The target is ribosome-binding factor A from Candidatus Tagabacteria, possibly a single domain of the protein. The site combines strands and loops with the flanking helices, and the binder is a 116-residue nanobody.

Target sequence: MNNHKKERLQSLFQKLISVFLQRANIKDCLITVTHIEFSENLKNVKVFVSIYPEKEENNILKILEKQKSGLKKHLASKTRMKFLPNVNLEIDKGEKNRLRIEELLNK

Starting binder: EVQLVESGGGQVETGGSLRLSCQASGSTESILQTAWFRQRPGKEREFVATILNYDGITTYGSSVKGRFTISRDNAKSTVYLQMNSLKPEDTAVYYCYASHEGLRSWGQGTQVTVSS

This is the structural model for those sequences.
């Protein structure tokens, strides 16, 4: 229905969230925003991240949850949205599944 | 698909400098972030530095901050790692890494050896 607006919003959020996470400089880990999904009503957004090394995923997710208010502030300052969506952080399982398949094929 | 090729590795004395290059080819416009990792003998691969494609913002691992600099030349599709004040503990295979939407790419690695 409104795919062009939603796609542009997803691209914008991916850029803004990537800048925020990079500047936060969280530990000696690499955090990449790989995908953004808005709900149809734009009230919720899922932020998919890839974290390397994998063993740090749980620790980094806990840190990112504590940073959500700062992230929302960053988004508010860089957009003109009247109401910011509820942000949910998730591990990108697609990339994780592909990496596991490569490990198995290399044995 | 993106291919990454590292170069610039070699042997250098303690206190010396080296510059690594990572040249990207293929669908390079899809790259979201480029990074350097290294694997020291007997250790797991560890983060060294990253540069965000959108704004060129850089982040460094704690063991190299202040000594290493990551940079990018978009015209050449190349990311560099300038390594100054090298120490024997910097001896490792250095890998270029690129993250894409849903995928990742690794280079083959280049050996850096820092002699005492």
């Amino acid at each position: 229905m409104n795919n062009h607006k939603k796609e542009r919003l997803q691209s914008l959020f991916q850029k803004l969230i990537s800048v925020f996470l990079q500047r936060a400089n969280i530990k000696d880990c690499l955090i990449t925003v790989t995908h953004i999904e808005f709900s149809e009503n734009l009230k919720n957004v899922k932020v998919f991240v890839s974290i390397y090394p994998e063993k740090e995923e749980n620790n980094i997710l806990k840190i990112l949850e504590k940073q959500k208010s700062g992230l929302k502030k960053h988004l508010a300052s860089k957009t003109r949205m009247k109401f910011l969506p509820n942000v949910n952080l998730e591990i990108d399982k697609g990339e994780k599944n592909r990496l596991r398949i490569e490990e198995l094929l290399n044995k | 698909e993106v291919q990454l090729v590292e170069s610039g590795g070699g042997q250098v004395e303690t206190g010396g400098s080296l510059r690594l290059s990572c040249q990207a080819s293929g669908s390079t416009e899809s790259i979201l972030q480029t990074a350097w990792f290294r694997q020291r003998p007997g250790k797991e691969r560890e983060f060294v530095a990253t540069i965000l494609n959108y704004d060129g913002i850089t982040t460094y691992g704690s063991s190299v901050k202040g000594r290493f600099t990551i940079s990018r030349d978009n015209a050449k599709s190349t990311v560099y790692l300038q390594m100054n004040s090298l120490k024997p503990e910097d001896t490792a295979v250095y890998y270029c890494y690129a993250s894409h939407e849903g995928l990742r790419s690794w280079g083959q690695g280049t050996q850096v050896t820092v002699s005492s």

All structures and binding outcomes here come from prediction, with none measured. Numbering is sequential along each chain, not an antibody scheme. Replaced residues belong to the binder, and their contact partners to the target. Each step is compared with the working design, the best so far, and its replacements are dropped unless stated otherwise.

## Step 1

The replacements are glutamine 33 to isoleucine in CDR1 and tyrosine 54 to tryptophan in CDR2. Gln33 hydrogen-bonds to target Gln22 and Thr32 and touches Leu30, while Tyr54 lies against Lys15 and Ser18. Introducing the pair sharply lowers predicted affinity. Trp54 keeps the same partners, but Ile33 only rests on Gln22, and binder Ile57 loses its backbone bond to that residue. Lost hydrogen bonding is a plausible cause.

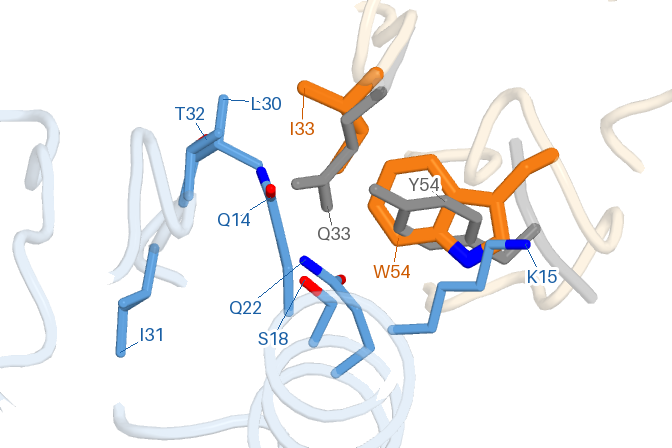
Glutamine 33 to isoleucine and tyrosine 54 to tryptophan near target Lys15, Gln22 and Thr32, with old side chains gray, new ones orange and target residues blue. Here and below, any dashes link polar atoms that lie close in one sampled model; the text counts only contacts that most of the models share.

## Step 2

In CDR2, threonine 50 goes to arginine and isoleucine 51 to glycine. Thr50 contacts target Leu30, and Ile51 grazes Gln22. The variant is predicted to bind far less tightly. Arg50 reaches both partners, but binder Thr59 loses its bond to the Gln22 backbone. Arginine may crowd the interface, or glycine may loosen the loop's support.

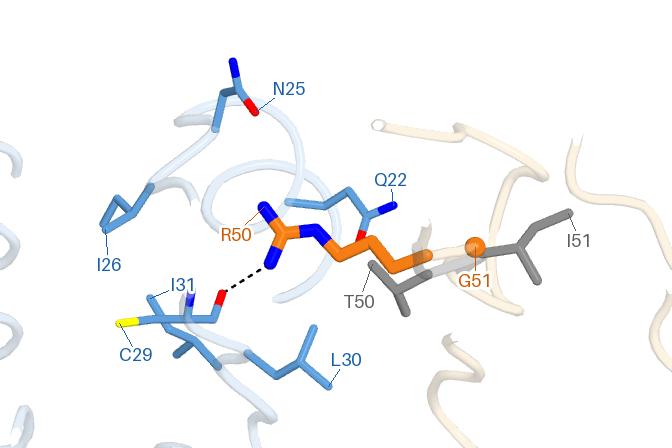
Threonine 50 to arginine and isoleucine 51 to glycine near target Gln22 and Leu30.

## Step 3

Leucine 32 goes to methionine in CDR1, with serine 99 to threonine and glycine 102 to aspartate in CDR3. Leu32 and Ser99 both touch target Thr32, the serine through a hydrogen bond, and Gly102 skims Thr34 and nearby residues. The modelled result is looser binding. Met32 shifts to Gln14, Thr99 makes no hydrogen bond, and Asp102 only brushes Arg98. A weaker hold on target Thr32 may contribute.

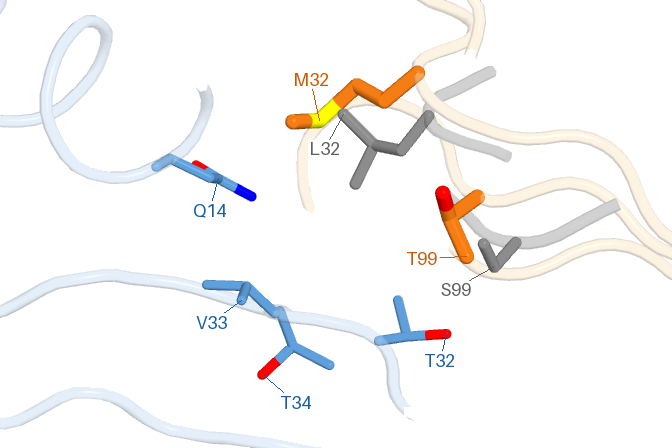
Leucine 32 to methionine and serine 99 to threonine near target Gln14 and Thr32.

## Step 4

In CDR2, aspartate 55 goes to glutamate and isoleucine 57 to leucine. Asp55 grazes target Val19, while Ile57 covers Val19, Gln22 and Arg23 and bonds to Gln22 through its backbone. The pair seems binding-neutral in the prediction and is not kept. Leu57 reproduces those contacts and Glu55 stays peripheral, as befits conservative replacements.

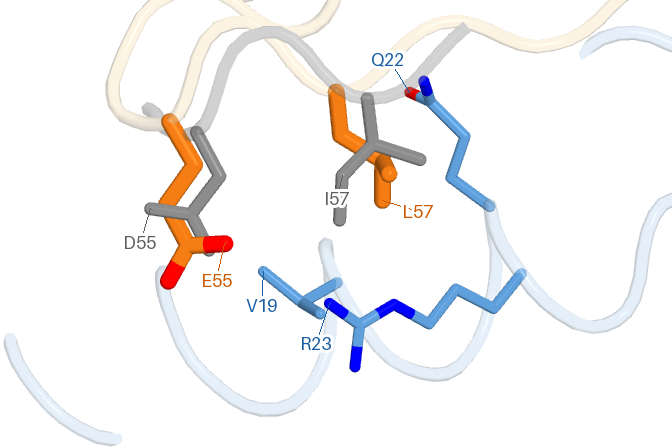
Isoleucine 57 to leucine and aspartate 55 to glutamate near target Val19, Gln22 and Arg23.

## Step 5

In CDR3, serine 99 goes to alanine and leucine 103 to arginine. Ser99 hydrogen-bonds to target Thr32, and Leu103 leans on Arg98. The modelled interface binds better, and this variant becomes the working design. Ala99 still touches Thr32, and Arg103 lies against Arg98 despite their like charges. Binder Arg104 gains a salt bridge to target Glu54, so the benefit may come indirectly from a resettled loop.

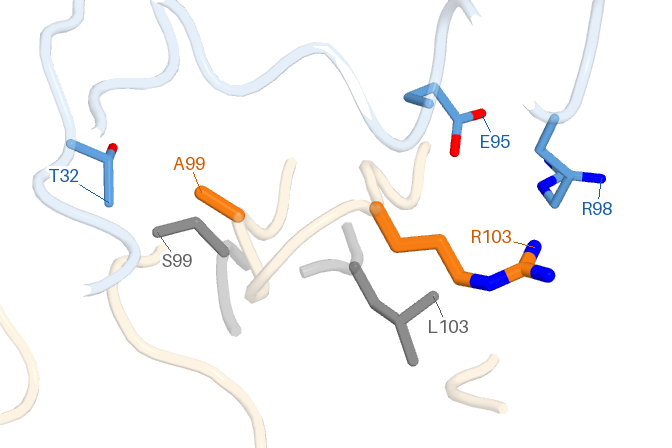
Leucine 103 to arginine and serine 99 to alanine near target Thr32, Glu95 and Arg98.

## Step 6

Glutamine 33 goes to arginine and, in CDR3, arginine 104 to glutamine. Gln33 bonds to target Gln22 and Thr32, while Arg104 bonds to Ser50 and the Ile51 backbone and pairs with Glu54. The computed outcome is a large loss. Arg33 keeps the glutamine's bonds and adds one to the Ile31 backbone, but Gln104 only touches Glu95, and binder Leu32 leaves target Thr32. These lost contacts probably outweigh the added bond.

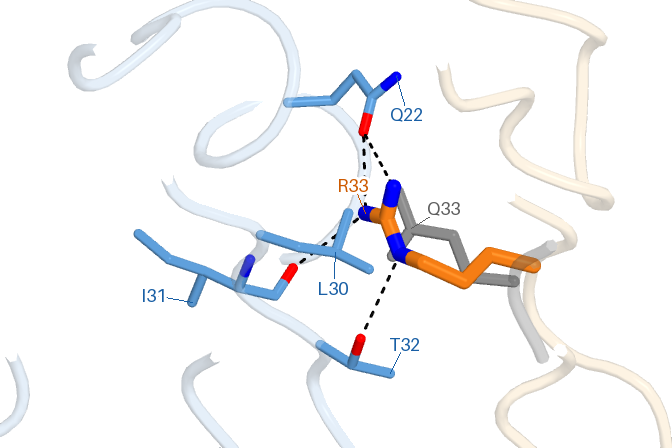
Glutamine 33 to arginine near target Gln22, Leu30, Ile31 and Thr32.

## Step 7

The replacements are leucine 32 to tyrosine, glutamate 101 to tyrosine and arginine 104 to glutamine. Leu32 touches target Thr32 and Thr34, Glu101 in CDR3 touches His35, and Arg104 engages Ser50, Ile51 and Glu54. Introducing all three raises predicted affinity, giving a new working design.

Tyr32 lies against Thr32 and bonds to Gln14 and the Val33 backbone, while Tyr101 has no stable partner. Gln104 now bonds to target Ser50 and Tyr52, bonds through its backbone to Glu95 and Arg98, and touches Leu99. Binder Gly102 gains a backbone-to-backbone bond with Thr34. This network may explain the gain, and the contrast with step 6 suggests that Gln104 depends on its surroundings.

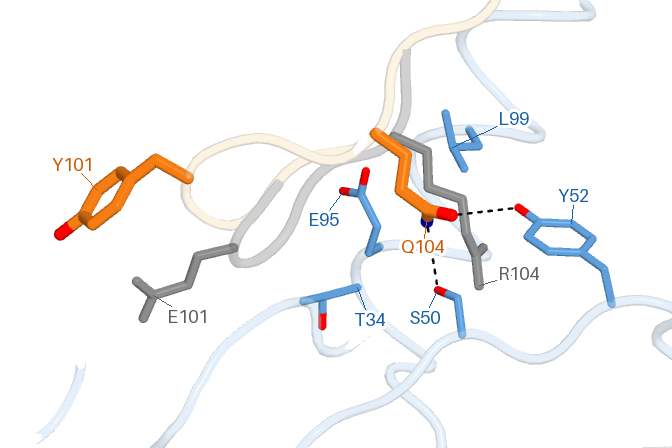
Arginine 104 to glutamine and glutamate 101 to tyrosine near target Thr34, Ser50, Tyr52 and Glu95, with the old binder laid onto the new pose.

## Step 8

Leucine 52 goes to arginine, tyrosine 54 to phenylalanine and arginine 103 to serine. Leu52, in CDR2, sits on helical target residues Ser18, Val19 and Gln22, Tyr54 on Lys15 and Ser18, and Arg103 on Arg98. This variant is expected to bind less tightly. The pose changes, with Arg52 bonding to Asn25 and the Ile26 backbone and the other two scarcely making contact. Losing the leucine's nonpolar fit may displace the binder.

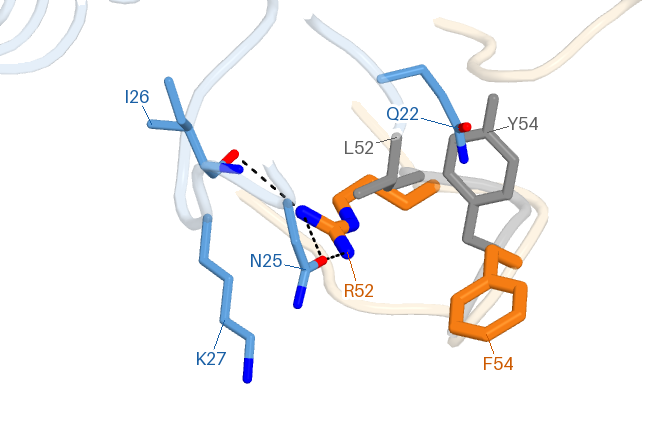
Leucine 52 to arginine and tyrosine 54 to phenylalanine near target Gln22, Asn25 and Ile26, with the old binder laid onto the new pose.

## Step 9

Alanine 35 in CDR1 goes to valine, and glycine 102 to asparagine. Ala35 grazes target Leu30, and Gly102 pairs with the Thr34 backbone. Together they produce much looser predicted binding. Val35 meets Leu30, and Asn102 keeps the backbone bond and touches His35, but binder Ile57 releases Gln22. Added bulk may lever the binder off the helix.

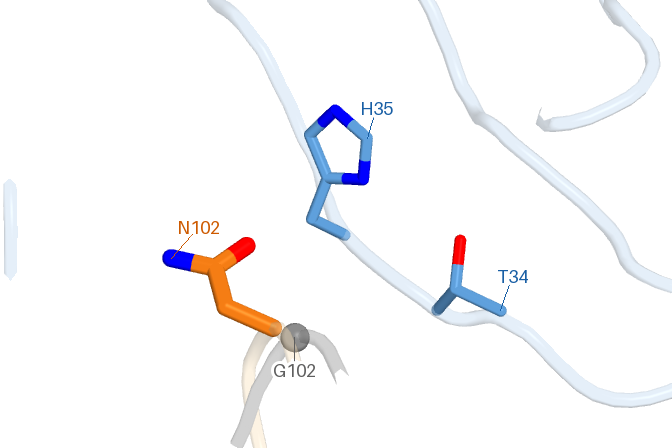
Glycine 102 to asparagine near target Thr34 and His35.

## Step 10

Tyrosine 32 goes to valine and aspartate 55 to serine. Tyr32 spans target Gln14, Thr32 and Val33, whereas Asp55 hardly reaches Val19. In the model, the pair seems to hurt binding. Val32 touches Gln14 and Lys15, and Ser55 has no lasting contact. Valine is probably too short to bridge helix and strand.

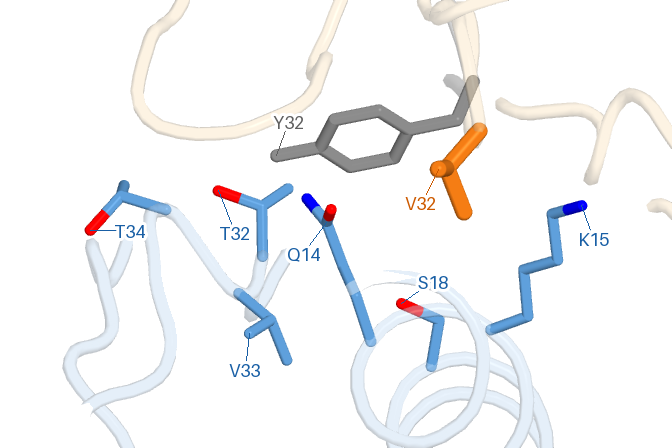
Tyrosine 32 to valine near target Gln14, Lys15 and Thr32.

## Step 11

Glutamine 33 goes to isoleucine, leucine 52 to threonine and arginine 103 to leucine. Gln33 bonds to target Gln22, Leu52 covers Ser18, Val19 and Gln22, and Arg103 meets Arg98. The interface is predicted to bind far worse. Ile33 and Thr52 merely touch Gln22, and Leu103 disengages. As in step 1, binder Ile57 loses its bond to Gln22, suggesting that the polar contacts there support one another.

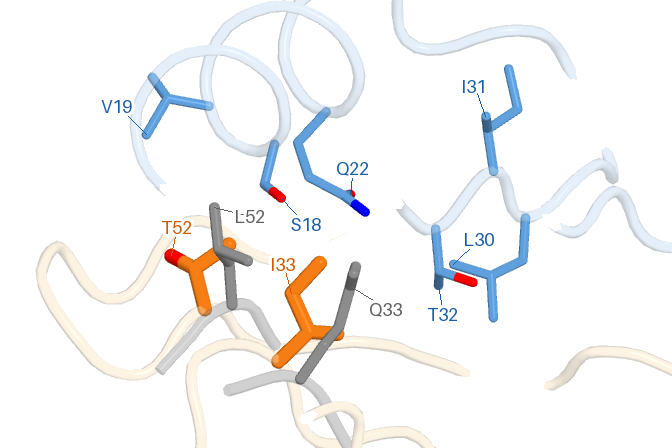
Glutamine 33 to isoleucine and leucine 52 to threonine near target Ser18, Val19 and Gln22.

## Step 12

The replacements are leucine 52 to glutamate, tyrosine 54 to leucine and tyrosine 97 to histidine. Leu52 and Tyr54 line the target helix from Lys15 to Gln22, while Tyr97 in CDR3 touches target Leu30 and Tyr52 and bonds to Thr32. The predicted outcome is a loss. Glu52 adds a bond to Ser18, Leu54 touches Lys15 and Val19, and His97 only touches Thr32. Placing a charge against nonpolar Val19 may cost more than the new bond returns.

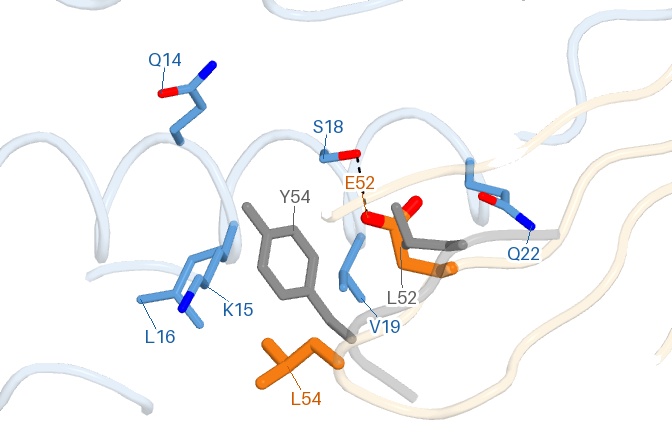
Leucine 52 to glutamate and tyrosine 54 to leucine near target Lys15, Ser18, Val19 and Gln22.

## Step 13

Glycine 102 goes to aspartate and arginine 103 to tyrosine. Gly102 bonds to the target Thr34 backbone, and Arg103 rests on Arg98. Introducing them greatly lowers computed affinity. Asp102 keeps its backbone bond and adds a bond to His35, but Tyr103 only skims Arg98, and binder Gln104 loses Leu99. CDR3 may sit less snugly against that helix.

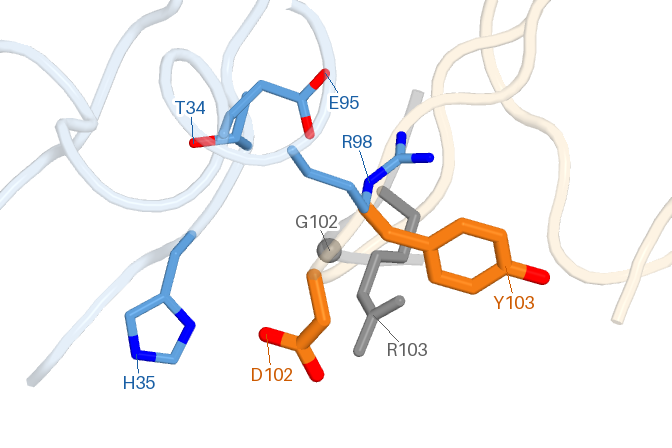
Glycine 102 to aspartate and arginine 103 to tyrosine near target Thr34, His35 and Arg98.

## Step 14

Tyrosine 32 goes to isoleucine and aspartate 55 to valine. Tyr32 contacts target Gln14, Thr32 and Val33, and Asp55 grazes Val19. The variant is predicted to bind much less tightly. Ile32 touches only Gln14, and Val55 stays marginal. As in step 10, lost contact with the strand is a likely factor.

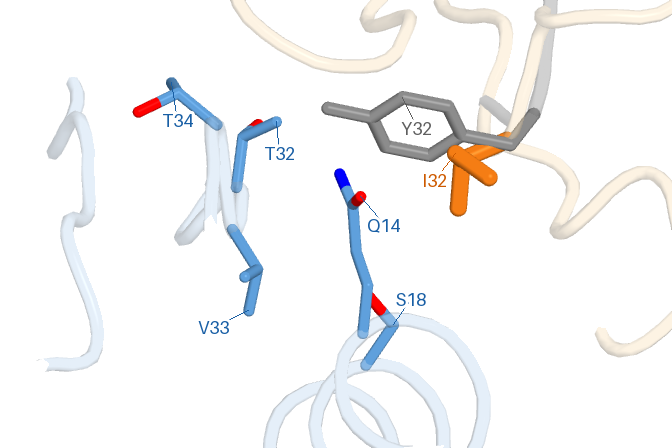
Tyrosine 32 to isoleucine near target Gln14, Thr32 and Val33.

## Step 15

Threonine 50 goes to serine, tyrosine 54 to asparagine and tyrosine 97 to asparagine. Thr50 touches target Leu30, Tyr54 touches Lys15 and Ser18, and Tyr97 touches Leu30, Thr32 and Tyr52. The three produce roughly equivalent modelled binding and are not kept. Both asparagines largely disengage, but Ser50 bonds to Gln22, and binder Gln33 switches from Gln22 to Thr32 and the Ile31 backbone. These bonds may offset the lost aromatic contacts.

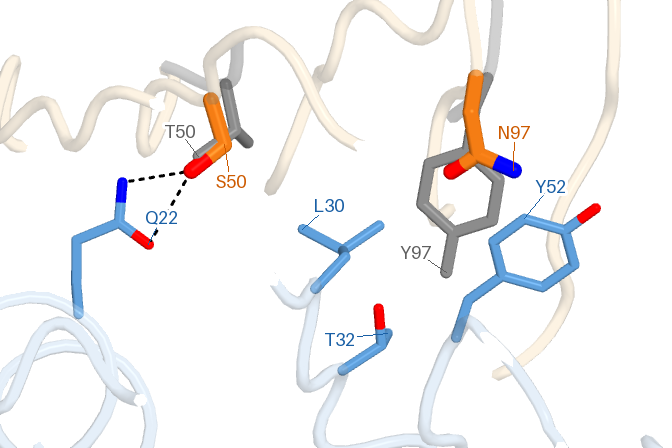
Tyrosine 97 to asparagine and threonine 50 to serine near target Gln22, Leu30, Thr32 and Tyr52.

## Step 16

Leucine 52 goes to aspartate, aspartate 55 to proline and glutamine 104 to arginine. Leu52 covers target Ser18, Val19 and Gln22, Asp55 grazes Val19, and Gln104 links Ser50 and Tyr52 with the Glu95 helix. The set seems to hurt predicted binding badly. No reliable pose emerges, so contacts cannot explain the result, although a charge at 52 or a proline-constrained CDR2 could contribute.

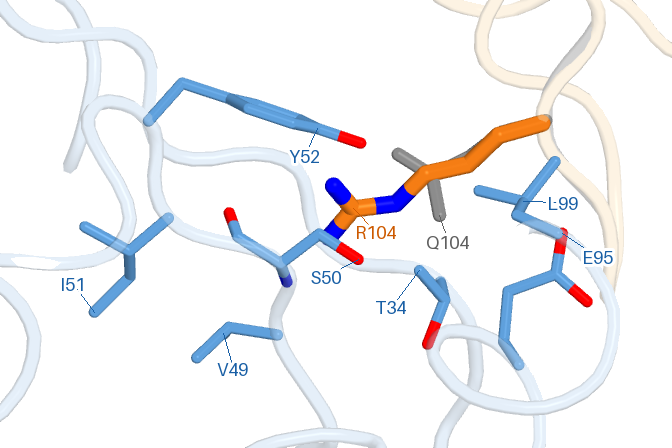
Glutamine 104 to arginine near target Ser50, Tyr52 and Glu95, with the variant laid onto the earlier design's pose.

## Step 17

Tyrosine 32 goes to glutamine and glutamine 104 to histidine. Tyr32 spans target Gln14, Thr32 and Val33, and Gln104 bonds to Ser50, Tyr52, Glu95 and Arg98. The modelled interface binds far worse. Gln32 keeps the Gln14 bond but leaves the strand, and His104 only touches Glu95. Both losses probably matter, and the Gln14 bond does not appear to compensate.

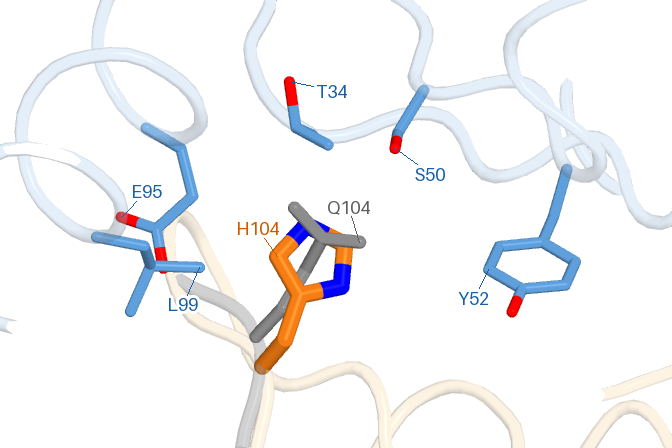
Glutamine 104 to histidine near target Ser50, Tyr52, Glu95 and Leu99.

## Step 18

The replacements are tyrosine 32 to phenylalanine, glutamine 33 to arginine and isoleucine 57 to leucine. Tyr32 touches target Thr32 and bonds to Gln14 and Val33, Gln33 bonds to Gln22, and Ile57 contacts Gln22 and Arg23. The predicted outcome is a gain, and all three are kept.

Phe32 stays on Thr32 without the tyrosine's hydrogen bonds, and Leu57 preserves the isoleucine's contacts. Arg33 bonds to Gln22, Thr32 and the Ile31 backbone and lies against Leu30, plausibly tying helix to strand. Unlike in step 6, the contacts of binder residue 32 with Thr32 and of residue 104 with Ser50 survive, which may let the arginine help.

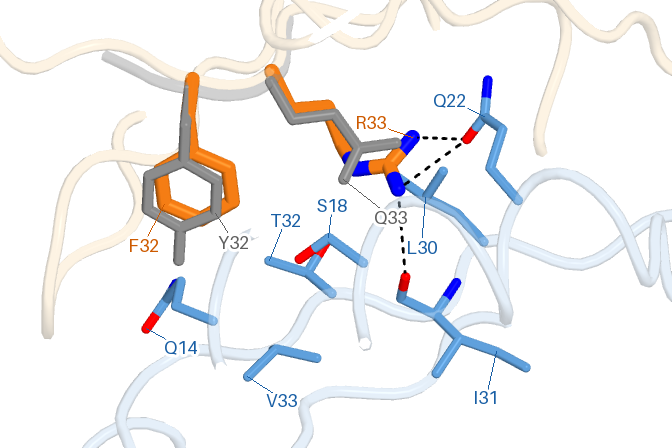
Tyrosine 32 to phenylalanine and glutamine 33 to arginine near target Gln22, Leu30, Ile31 and Thr32.

## The resulting design

The step 18 variant is the best overall, with a confidently modelled interface and far better predicted binding than the start. Its replaced positions are Phe32, Arg33, Leu57, Ala99, Tyr101, Arg103 and Gln104.

Final binder: EVQLVESGGGQVETGGSLRLSCQASGSTESIFRTAWFRQRPGKEREFVATILNYDGLTTYGSSVKGRFTISRDNAKSTVYLQMNSLKPEDTAVYYCYAAHYGRQSWGQGTQVTVSS

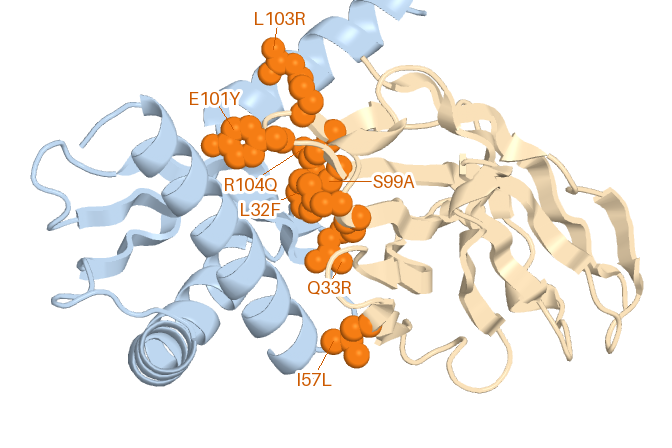
The whole final complex, with the target pale blue, the binder pale orange and side chains that differ from the start as orange spheres.

## What the target wants

Because replacements come in groups, individual preferences are inferences. At target Gln22, Leu30 and Thr32, the predictions favor an aromatic ring at binder position 32 that stays on Thr32, beside a long hydrogen-bond donor at 33, here arginine. Along the helix from Ser18 to Arg23, they favor leucine at 52 and leucine or isoleucine at 57, with its backbone bonded to Gln22.

In CDR3, they favor glycine at 102 against the Thr34 backbone, arginine at 103, which finally pairs with target Glu95, and glutamine at 104 where it can reach Ser50. The binder's unvaried framework residues Phe37, Phe47 and Trp106 cover target Leu30 and Tyr52, and its Ser62 bonds to Asp28. Binder Tyr54 and Tyr97 appear dispensable when other bonds compensate.

The predictions disfavor variants with valine, isoleucine, methionine or glutamine at binder position 32, isoleucine at 33, polar or charged residues at 52, and aspartate or asparagine at 102. They also disfavor gaining a local contact at the cost of the hold on target Gln22 or Thr32.